The site on this target, an AMP-dependent synthetase/ligase domain-containing protein from Flavobacteriales, asks a binder to satisfy an exposed strand edge while covering hydrophobic patches bordered by charged side chains. All structures and changes in binding described here were computed from modelled interfaces, not measured.

Target sequence: MFCNVIGDGQKMPAAIIQPSFDFIKEWAVIHGIDVGKSNEAIISNEKVIERIQAEIDTLNEKFGNWEKIKRFELTPDVWSIEGGQLTPTLKLKRKIVMEKYIDLFHKIYG

Starting minibinder, 65 residues: QPGEFVPVVLEAGKPSKKEKRWIRKMKKAVKKLLKKMGLIIFIPSPSGKILLAFMREKDAKALQQ

Backbone model:
Amino acid sequence: MFCNVIGDGQKMPAAIIQPSFDFIKEWAVIHGIDVGKSNEAIISNEKVIERIQAEIDTLNEKFGNWEKIKRFELTPDVWSIEGGQLTPTLKLKRKIVMEKYIDLFHKIYG
Amino acid sequence: QPGEFVPVVLEAGKPSKKEKRWIRKMKKAVKKLLKKMGLIIFIPSPSGKILLAFMREKDAKALQQ
Repeated sequence: MFCNVIGDGQKMPAAIIQPSFDFIKEWAVIHGIDVGKSNEAIISNEKVIERIQAEIDTLNEKFGNWEKIKRFELTPDVWSIEGGQLTPTLKLKRKIVMEKYIDLFHKIYG
Repeated sequence: QPGEFVPVVLEAGKPSKKEKRWIRKMKKAVKKLLKKMGLIIFIPSPSGKILLAFMREKDAKALQQ
């Protein structure tokens, strides 16, 4: 089921990331970067993506080629029980997460 | 300062010995990342059987209620 959603030949890890928008806004002020106001603008901002890519590159240094986070996509969603991304009983089902982000995973793998 | 982040492992099958080692390494690496910047991250394993989820401890506690 999961492999069908992502497609054949998925060999390397990927990530869906909700950044801390408070962190990004503070970082942007410190460095004089205009990241826009909306979460959608923030996740599309080239310097924001580069900042997160730098951290992923550092993380990847500890992994072999087949173990690395090869690609990632940012989401403007703020994950919470209220937002529907997380359940009240901590029954975060792999299927529910994959279905919610299937388009982003296809963008990564597709 | 964001609270400590908690790994949640979501499985659709038994992980291999290789995947167990990868999960352990990834947990360590993501914890270091989360100390530098707060975020929520979902990482499917290469086999697709395992989904790692990392979130702040306060968010994980809220989910357990």

The binder's second strand paired with the target's strand at Ile16 and Gln18, while its first helix lay across the target's Leu59 and Phe63. Each step made substitutions in the working design, the best binder so far, and was judged against it.

The first step was Met37Asp/Pro44His. Met37, in a loop, had packed against the target's Phe23 and Glu55, and Pro44, in the second strand, against its Phe105. The pair was predicted to destabilize the complex. His44 gained a backbone hydrogen bond to target Ala14, and Asp37 a salt bridge to target Arg51, but placing a carboxylate beside Glu55 may have outweighed both.

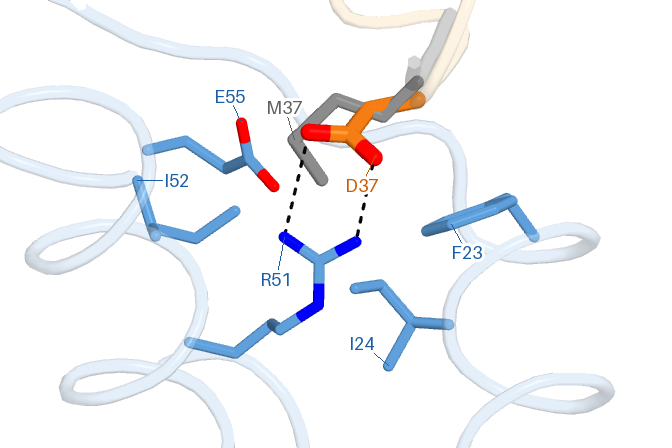
Met37Asp near target Phe23, Arg51 and Glu55, with the old side chain gray, the new one orange and target residues blue. In every panel, a dashed line is a polar contact in that particular model; the text follows the consensus of the predictions, so the two can differ.

Trp22Asn/Lys32Arg altered the first helix. Trp22 had covered the target's Pro13, Phe63 and Glu67 and hydrogen-bonded to the Glu67 backbone; Lys32 had no lasting partner. The predicted destabilization was large, and no reliable binding arrangement emerged. Losing the broad indole ring was the likelier cause.

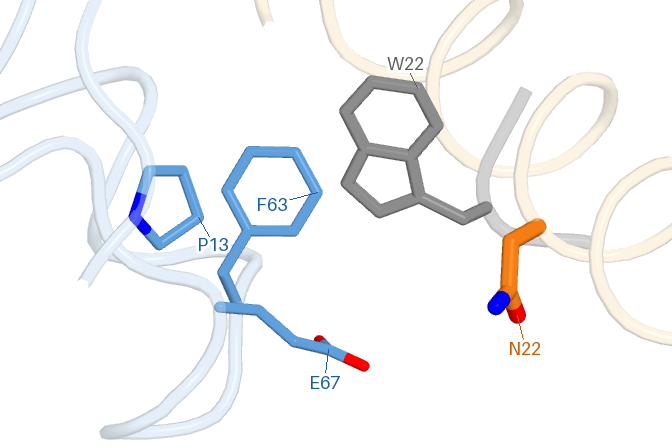
Trp22Asn with target Pro13, Phe63 and Glu67.

Met37Leu/Gly38Asn changed the loop, where Met37 met the target's Phe23 and Glu55 and Gly38 grazed its Pro19 and Ser20. Predicted stability was essentially unchanged, so the starting design stayed. Leu37 additionally reached target Arg51 and Ile52, and Asn38 made a backbone hydrogen bond with target Ser20, without evident benefit.

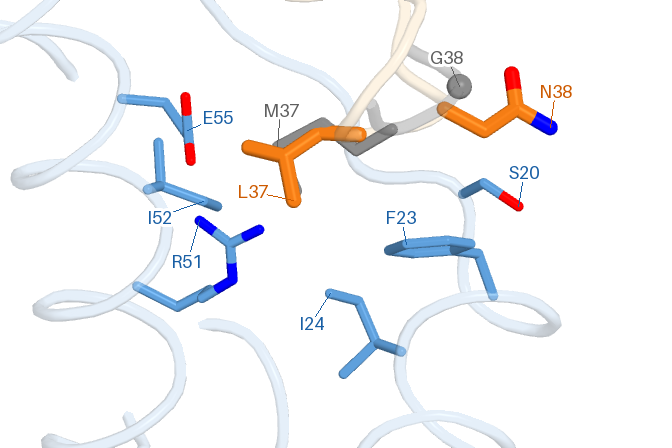
Met37Leu/Gly38Asn with target Ser20, Phe23, Arg51, Ile52 and Glu55.

Lys25Arg/Met37Phe varied that methionine again, along with a helix lysine that touched the target's Phe63, hydrogen-bonded to its Lys62 backbone and salt-bridged its Glu67. This was predicted to leave stability about the same, and was not kept. Arg25 reproduced the lysine's interactions, while Phe37 exchanged target Phe23 for Ile17, Ile52 and Ile56, apparently an even trade.

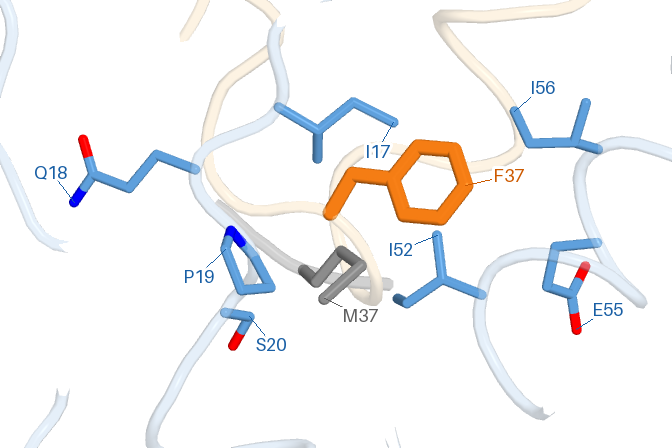
Met37Phe with target Ile17, Ile52, Glu55 and Ile56, the old binder laid onto the new pose.

In Ala29Gln/Lys32Arg, the helix alanine had rested on the target's Leu59 and Phe63, while Lys32 had been free. The model predicted a less stable complex. Gln29 kept those contacts and added target Lys62, but Arg32 brought its positive charge near that same lysine. Either repulsion or a polar group crowding the hydrophobic patch could have been responsible.

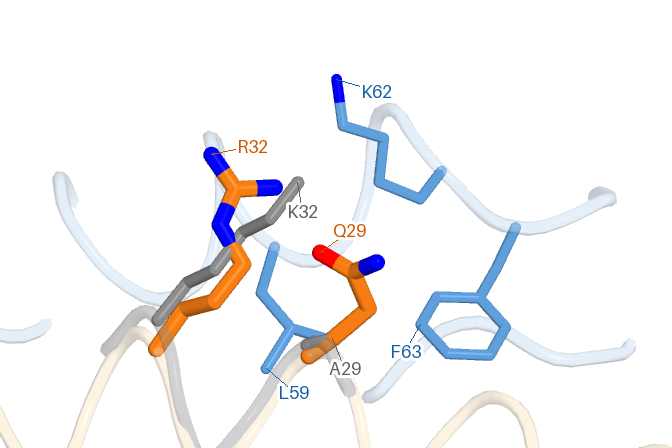
Ala29Gln/Lys32Arg with target Leu59, Lys62 and Phe63.

Ala12Glu/Pro44Leu replaced a loop alanine lying against the target's Arg94 and the strand proline touching its Phe105. It was predicted to stabilize the complex and became the working design. Glu12 formed a salt bridge with Arg94. Leu44 packed among target Phe2, Met98 and Phe105 and made a backbone hydrogen bond to target Ala14, offering the amide hydrogen that proline lacks. His44 had made that bond too, so hydrophobic packing may have mattered, though neither substitution was tested alone.

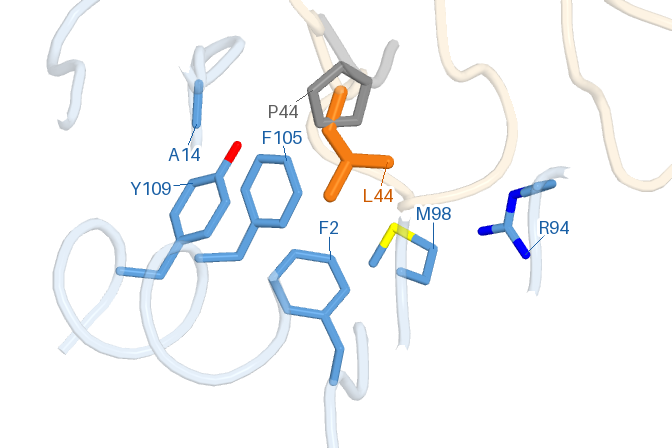
Pro44Leu with target Phe2, Ala14, Met98 and Phe105.

Next came Leu39Asp/Asp59Glu. Leu39, in the second strand, had packed on the target's Ile17 and Pro19; Asp59, in the second helix, had touched its Ser80 and Leu86 and hydrogen-bonded to its Ile81 backbone. Together they destabilized the predicted complex. Asp39 turned to target Gln18 and Ser20, and Glu59 lost the hydrogen bond. A new backbone bond from Asp39 to Gln18 probably could not repay the lost nonpolar packing.

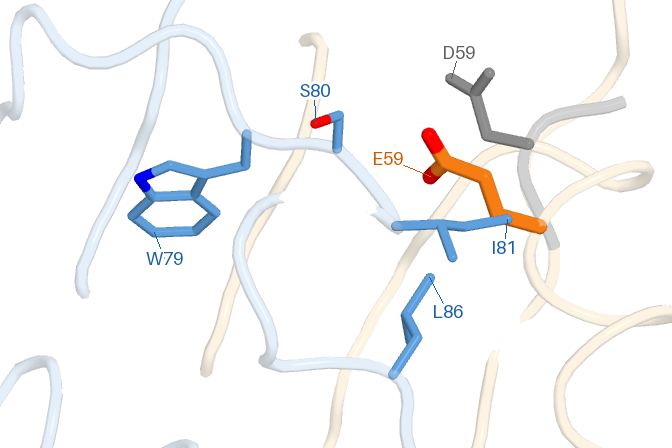
Asp59Glu with target Ser80, Ile81 and Leu86.

Glu11Ser/Ile40Arg involved two strands. Glu11 had only brushed the target's Arg94, whereas Ile40 had paired with its Gln18 backbone and packed on Gln18 and Trp79. Stabilization was predicted, and the working design took up both substitutions. Arg40 kept the backbone bond, lay against target Val78 and salt-bridged target Glu82, a plausible source of the gain. Ser11 made little contact, but nearby the binder's Val9 backbone now hydrogen-bonded to target Arg94 and its Leu10 reached target Met98, while Glu12 lost its salt bridge.

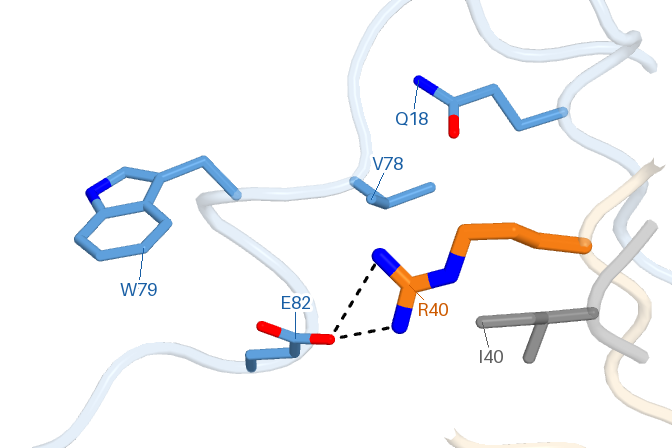
Ile40Arg with target Gln18, Val78, Trp79 and Glu82.

Ala29Arg/Lys36His returned to the first helix, where Ala29 sat on the target's Leu59 and Phe63 and Lys36 salt-bridged its Glu55. Predicted stability fell. Arg29 hydrogen-bonded to the backbone of target Leu59 and Glu61, but His36 scarcely reached Glu55, and the binder shifted, taking its Trp22 off Phe63. As with glutamine, a long side chain at position 29 may have fitted poorly, compounding the lost charge pair.

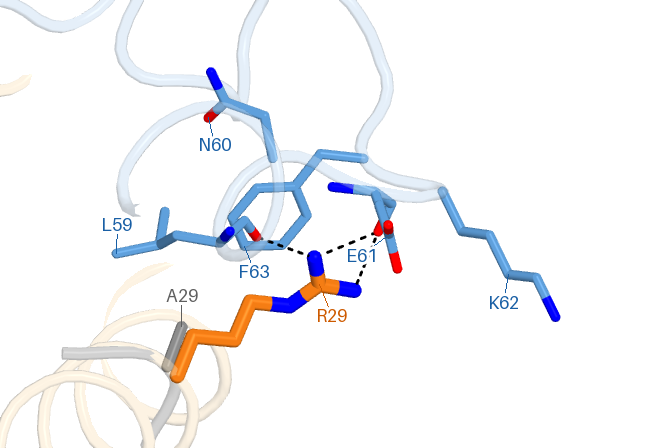
Ala29Arg with target Leu59, Glu61 and Phe63.

Trp22Leu/Arg40Glu exchanged the tryptophan spanning the target's Pro13, Phe63 and Glu67 and the arginine paired with its Glu82. The combination was predicted to destabilize the complex severely. Leu22 still touched Phe63 and Glu67 but lost Pro13 and the hydrogen bond. Glu40 kept its backbone pairing but lost Val78 and the salt bridge. Both a smaller hydrophobe and a reversed charge could have contributed.

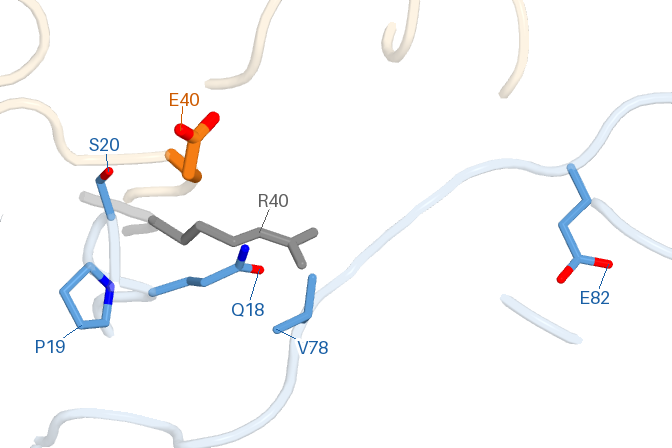
Arg40Glu with target Gln18, Val78 and Glu82.

With Leu10Met/Met26Val, the residues at stake were a first-strand leucine on the target's Arg94 and Met98 and a helix methionine reaching its Leu59, Phe63 and Ile69. A large destabilization was predicted. Met10 retained only Arg94 and Val26 only Phe63; the binder moved, and its Trp22 lost Phe63 and its hydrogen bond. Valine, short and branched near the backbone, probably left the helix poorly seated.

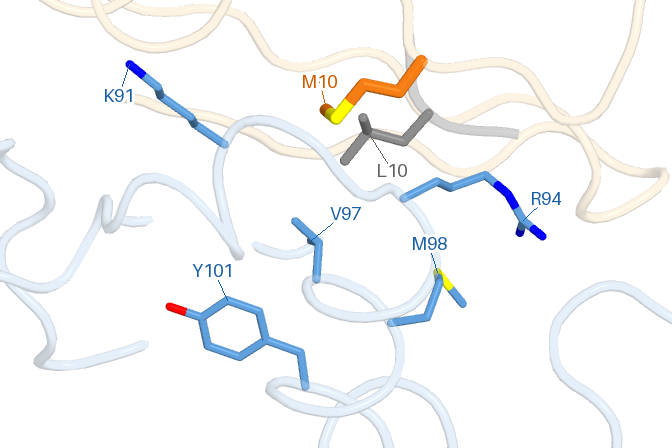
Leu10Met with target Arg94 and Met98.

Met37Leu/Gly38Ser revisited the loop, where Met37 now touched the target's Phe23, Ile52 and Glu55 and Gly38 skimmed its Ser20. The modelled complex was destabilized. Leu37 added target Arg51 and Ser38 bonded to the Ser20 backbone, but the binder shifted and its Val9, Leu10 and Phe42 lost contacts. Similar local changes had been neutral earlier, so the loop contacts alone did not explain this.

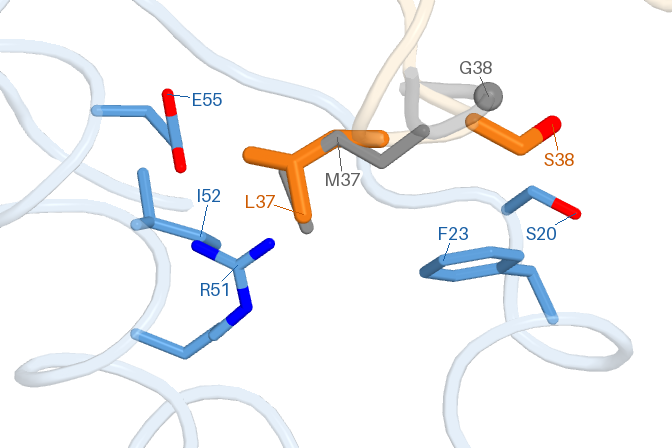
Met37Leu/Gly38Ser with target Ser20, Phe23, Arg51 and Ile52.

Arg40Asp/Ser47Ala replaced the arginine engaging the target's Val78 and Glu82 and a loop serine at the fringe of its Phe2 and Cys3. This was predicted to destabilize the complex greatly. Asp40 stayed paired with target Gln18 but lost Val78 and Glu82, and the binder shifted. Since Ala47 was also peripheral, the result, like that with glutamate, pointed to an acid being unsuitable at position 40.

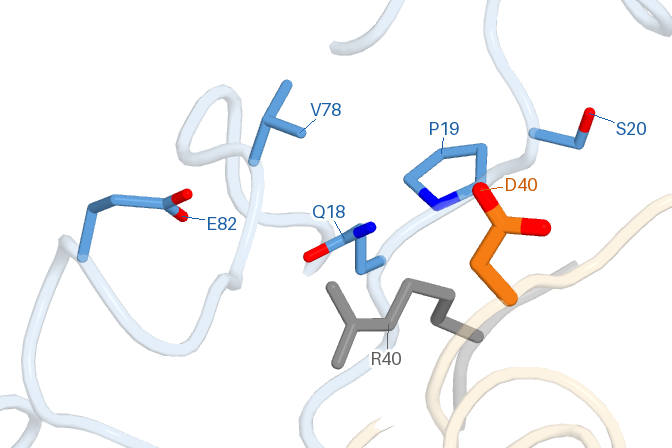
Arg40Asp with target Gln18, Ser20, Val78 and Glu82.

In Phe42Tyr/Ala62Phe, the strand phenylalanine had paired with the target's Ile16 backbone and packed on its Tyr101 and Phe105; Ala62, in the second helix, had hardly met its Leu90. The prediction was destabilization. Tyr42 left Phe105 for target Trp79 and Val97, and Phe62 reached target Ile81. The added bulk may have driven the accompanying shift, which broke the binder's Arg40 salt bridge.

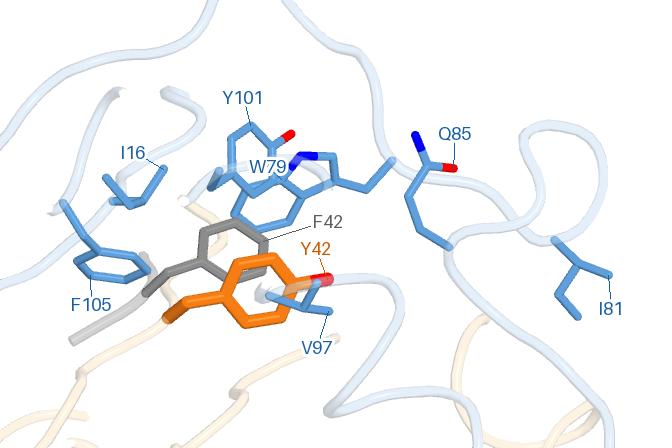
Phe42Tyr with target Trp79, Val97, Tyr101 and Phe105.

Pro46Tyr/Met55Tyr replaced a loop proline nestled against the target's Lys11, Met12 and Pro13 and a third-strand methionine that grazed its Tyr101. Predicted stability dropped sharply. Tyr46 kept only Pro13. Tyr55 packed on target Trp79, Leu86 and Leu92 and hydrogen-bonded to the target's Leu90 backbone, but the binder shifted, separating its Trp22 from target Phe63 and its Arg40 from target Glu82. The new contacts seemingly came at the expense of better ones.

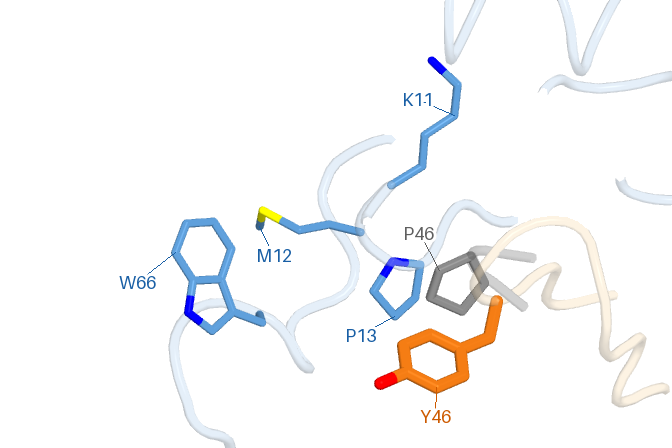
Pro46Tyr with target Lys11, Met12 and Pro13.

Ile43Thr/Ala62Gln altered a strand isoleucine packed on the target's Ile69 and the alanine at the edge of its Leu90. It was predicted to destabilize the complex. Thr43 touched target Ala15 instead, Gln62 found no steady partner, and the binder's Arg40 salt bridge disappeared. A smaller, polar side chain probably suited this hydrophobic spot less well.

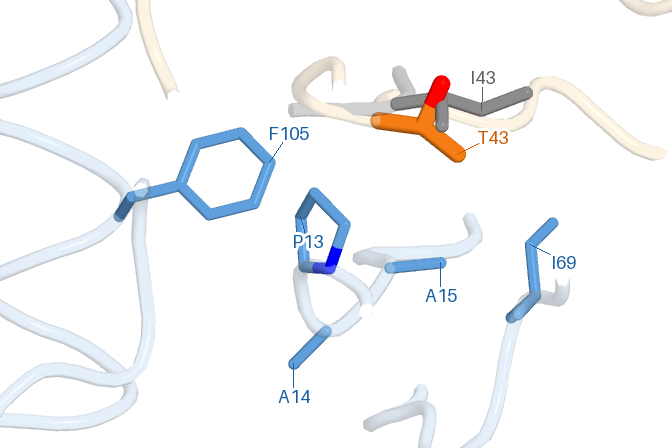
Ile43Thr with target Ala15 and Ile69.

The best design overall carried Glu11Ser/Ala12Glu/Ile40Arg/Pro44Leu. Its interface was modelled with confidence, and the complex was predicted to be far more stable than at the start.

Final sequence: QPGEFVPVVLSEGKPSKKEKRWIRKMKKAVKKLLKKMGLRIFILSPSGKILLAFMREKDAKALQQ

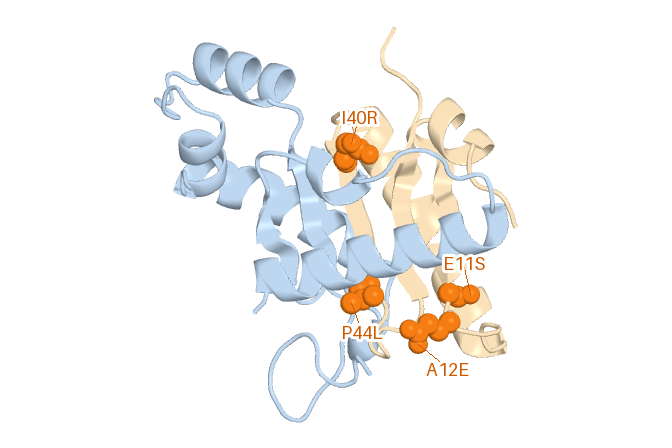
The final complex, target pale blue and binder pale orange, with side chains that differ from the start as orange spheres.

Because substitutions came in pairs, individual preferences remained inferences. The predictions favored a binder strand paired through positions 40, 42 and 44 with the target's Gln18, Ile16 and Ala14. Position 40 suited a long, positive side chain reaching target Glu82, and position 44 a leucine against target Phe105, with hydrophobic Leu39, Phe42 and Ile43 along the same strand. On the binder's first helix, they favored large Trp22 and flexible Met26 over the target's Phe63 patch, a small residue at 29, and positive charges at 25 and 36 facing target Glu67 and Glu55. The binder's Leu10 and Pro46 were best retained, while position 37 could accommodate other hydrophobes.

The predictions disfavored acids at binder positions 37, 39 and 40, smaller residues at 22 and 26, and added bulk that displaced the binder. Extra polar bonds were no guarantee: the salt bridge from the binder's Glu12 to target Arg94 was absent from the best design, yet reappeared in several variants predicted to be less stable.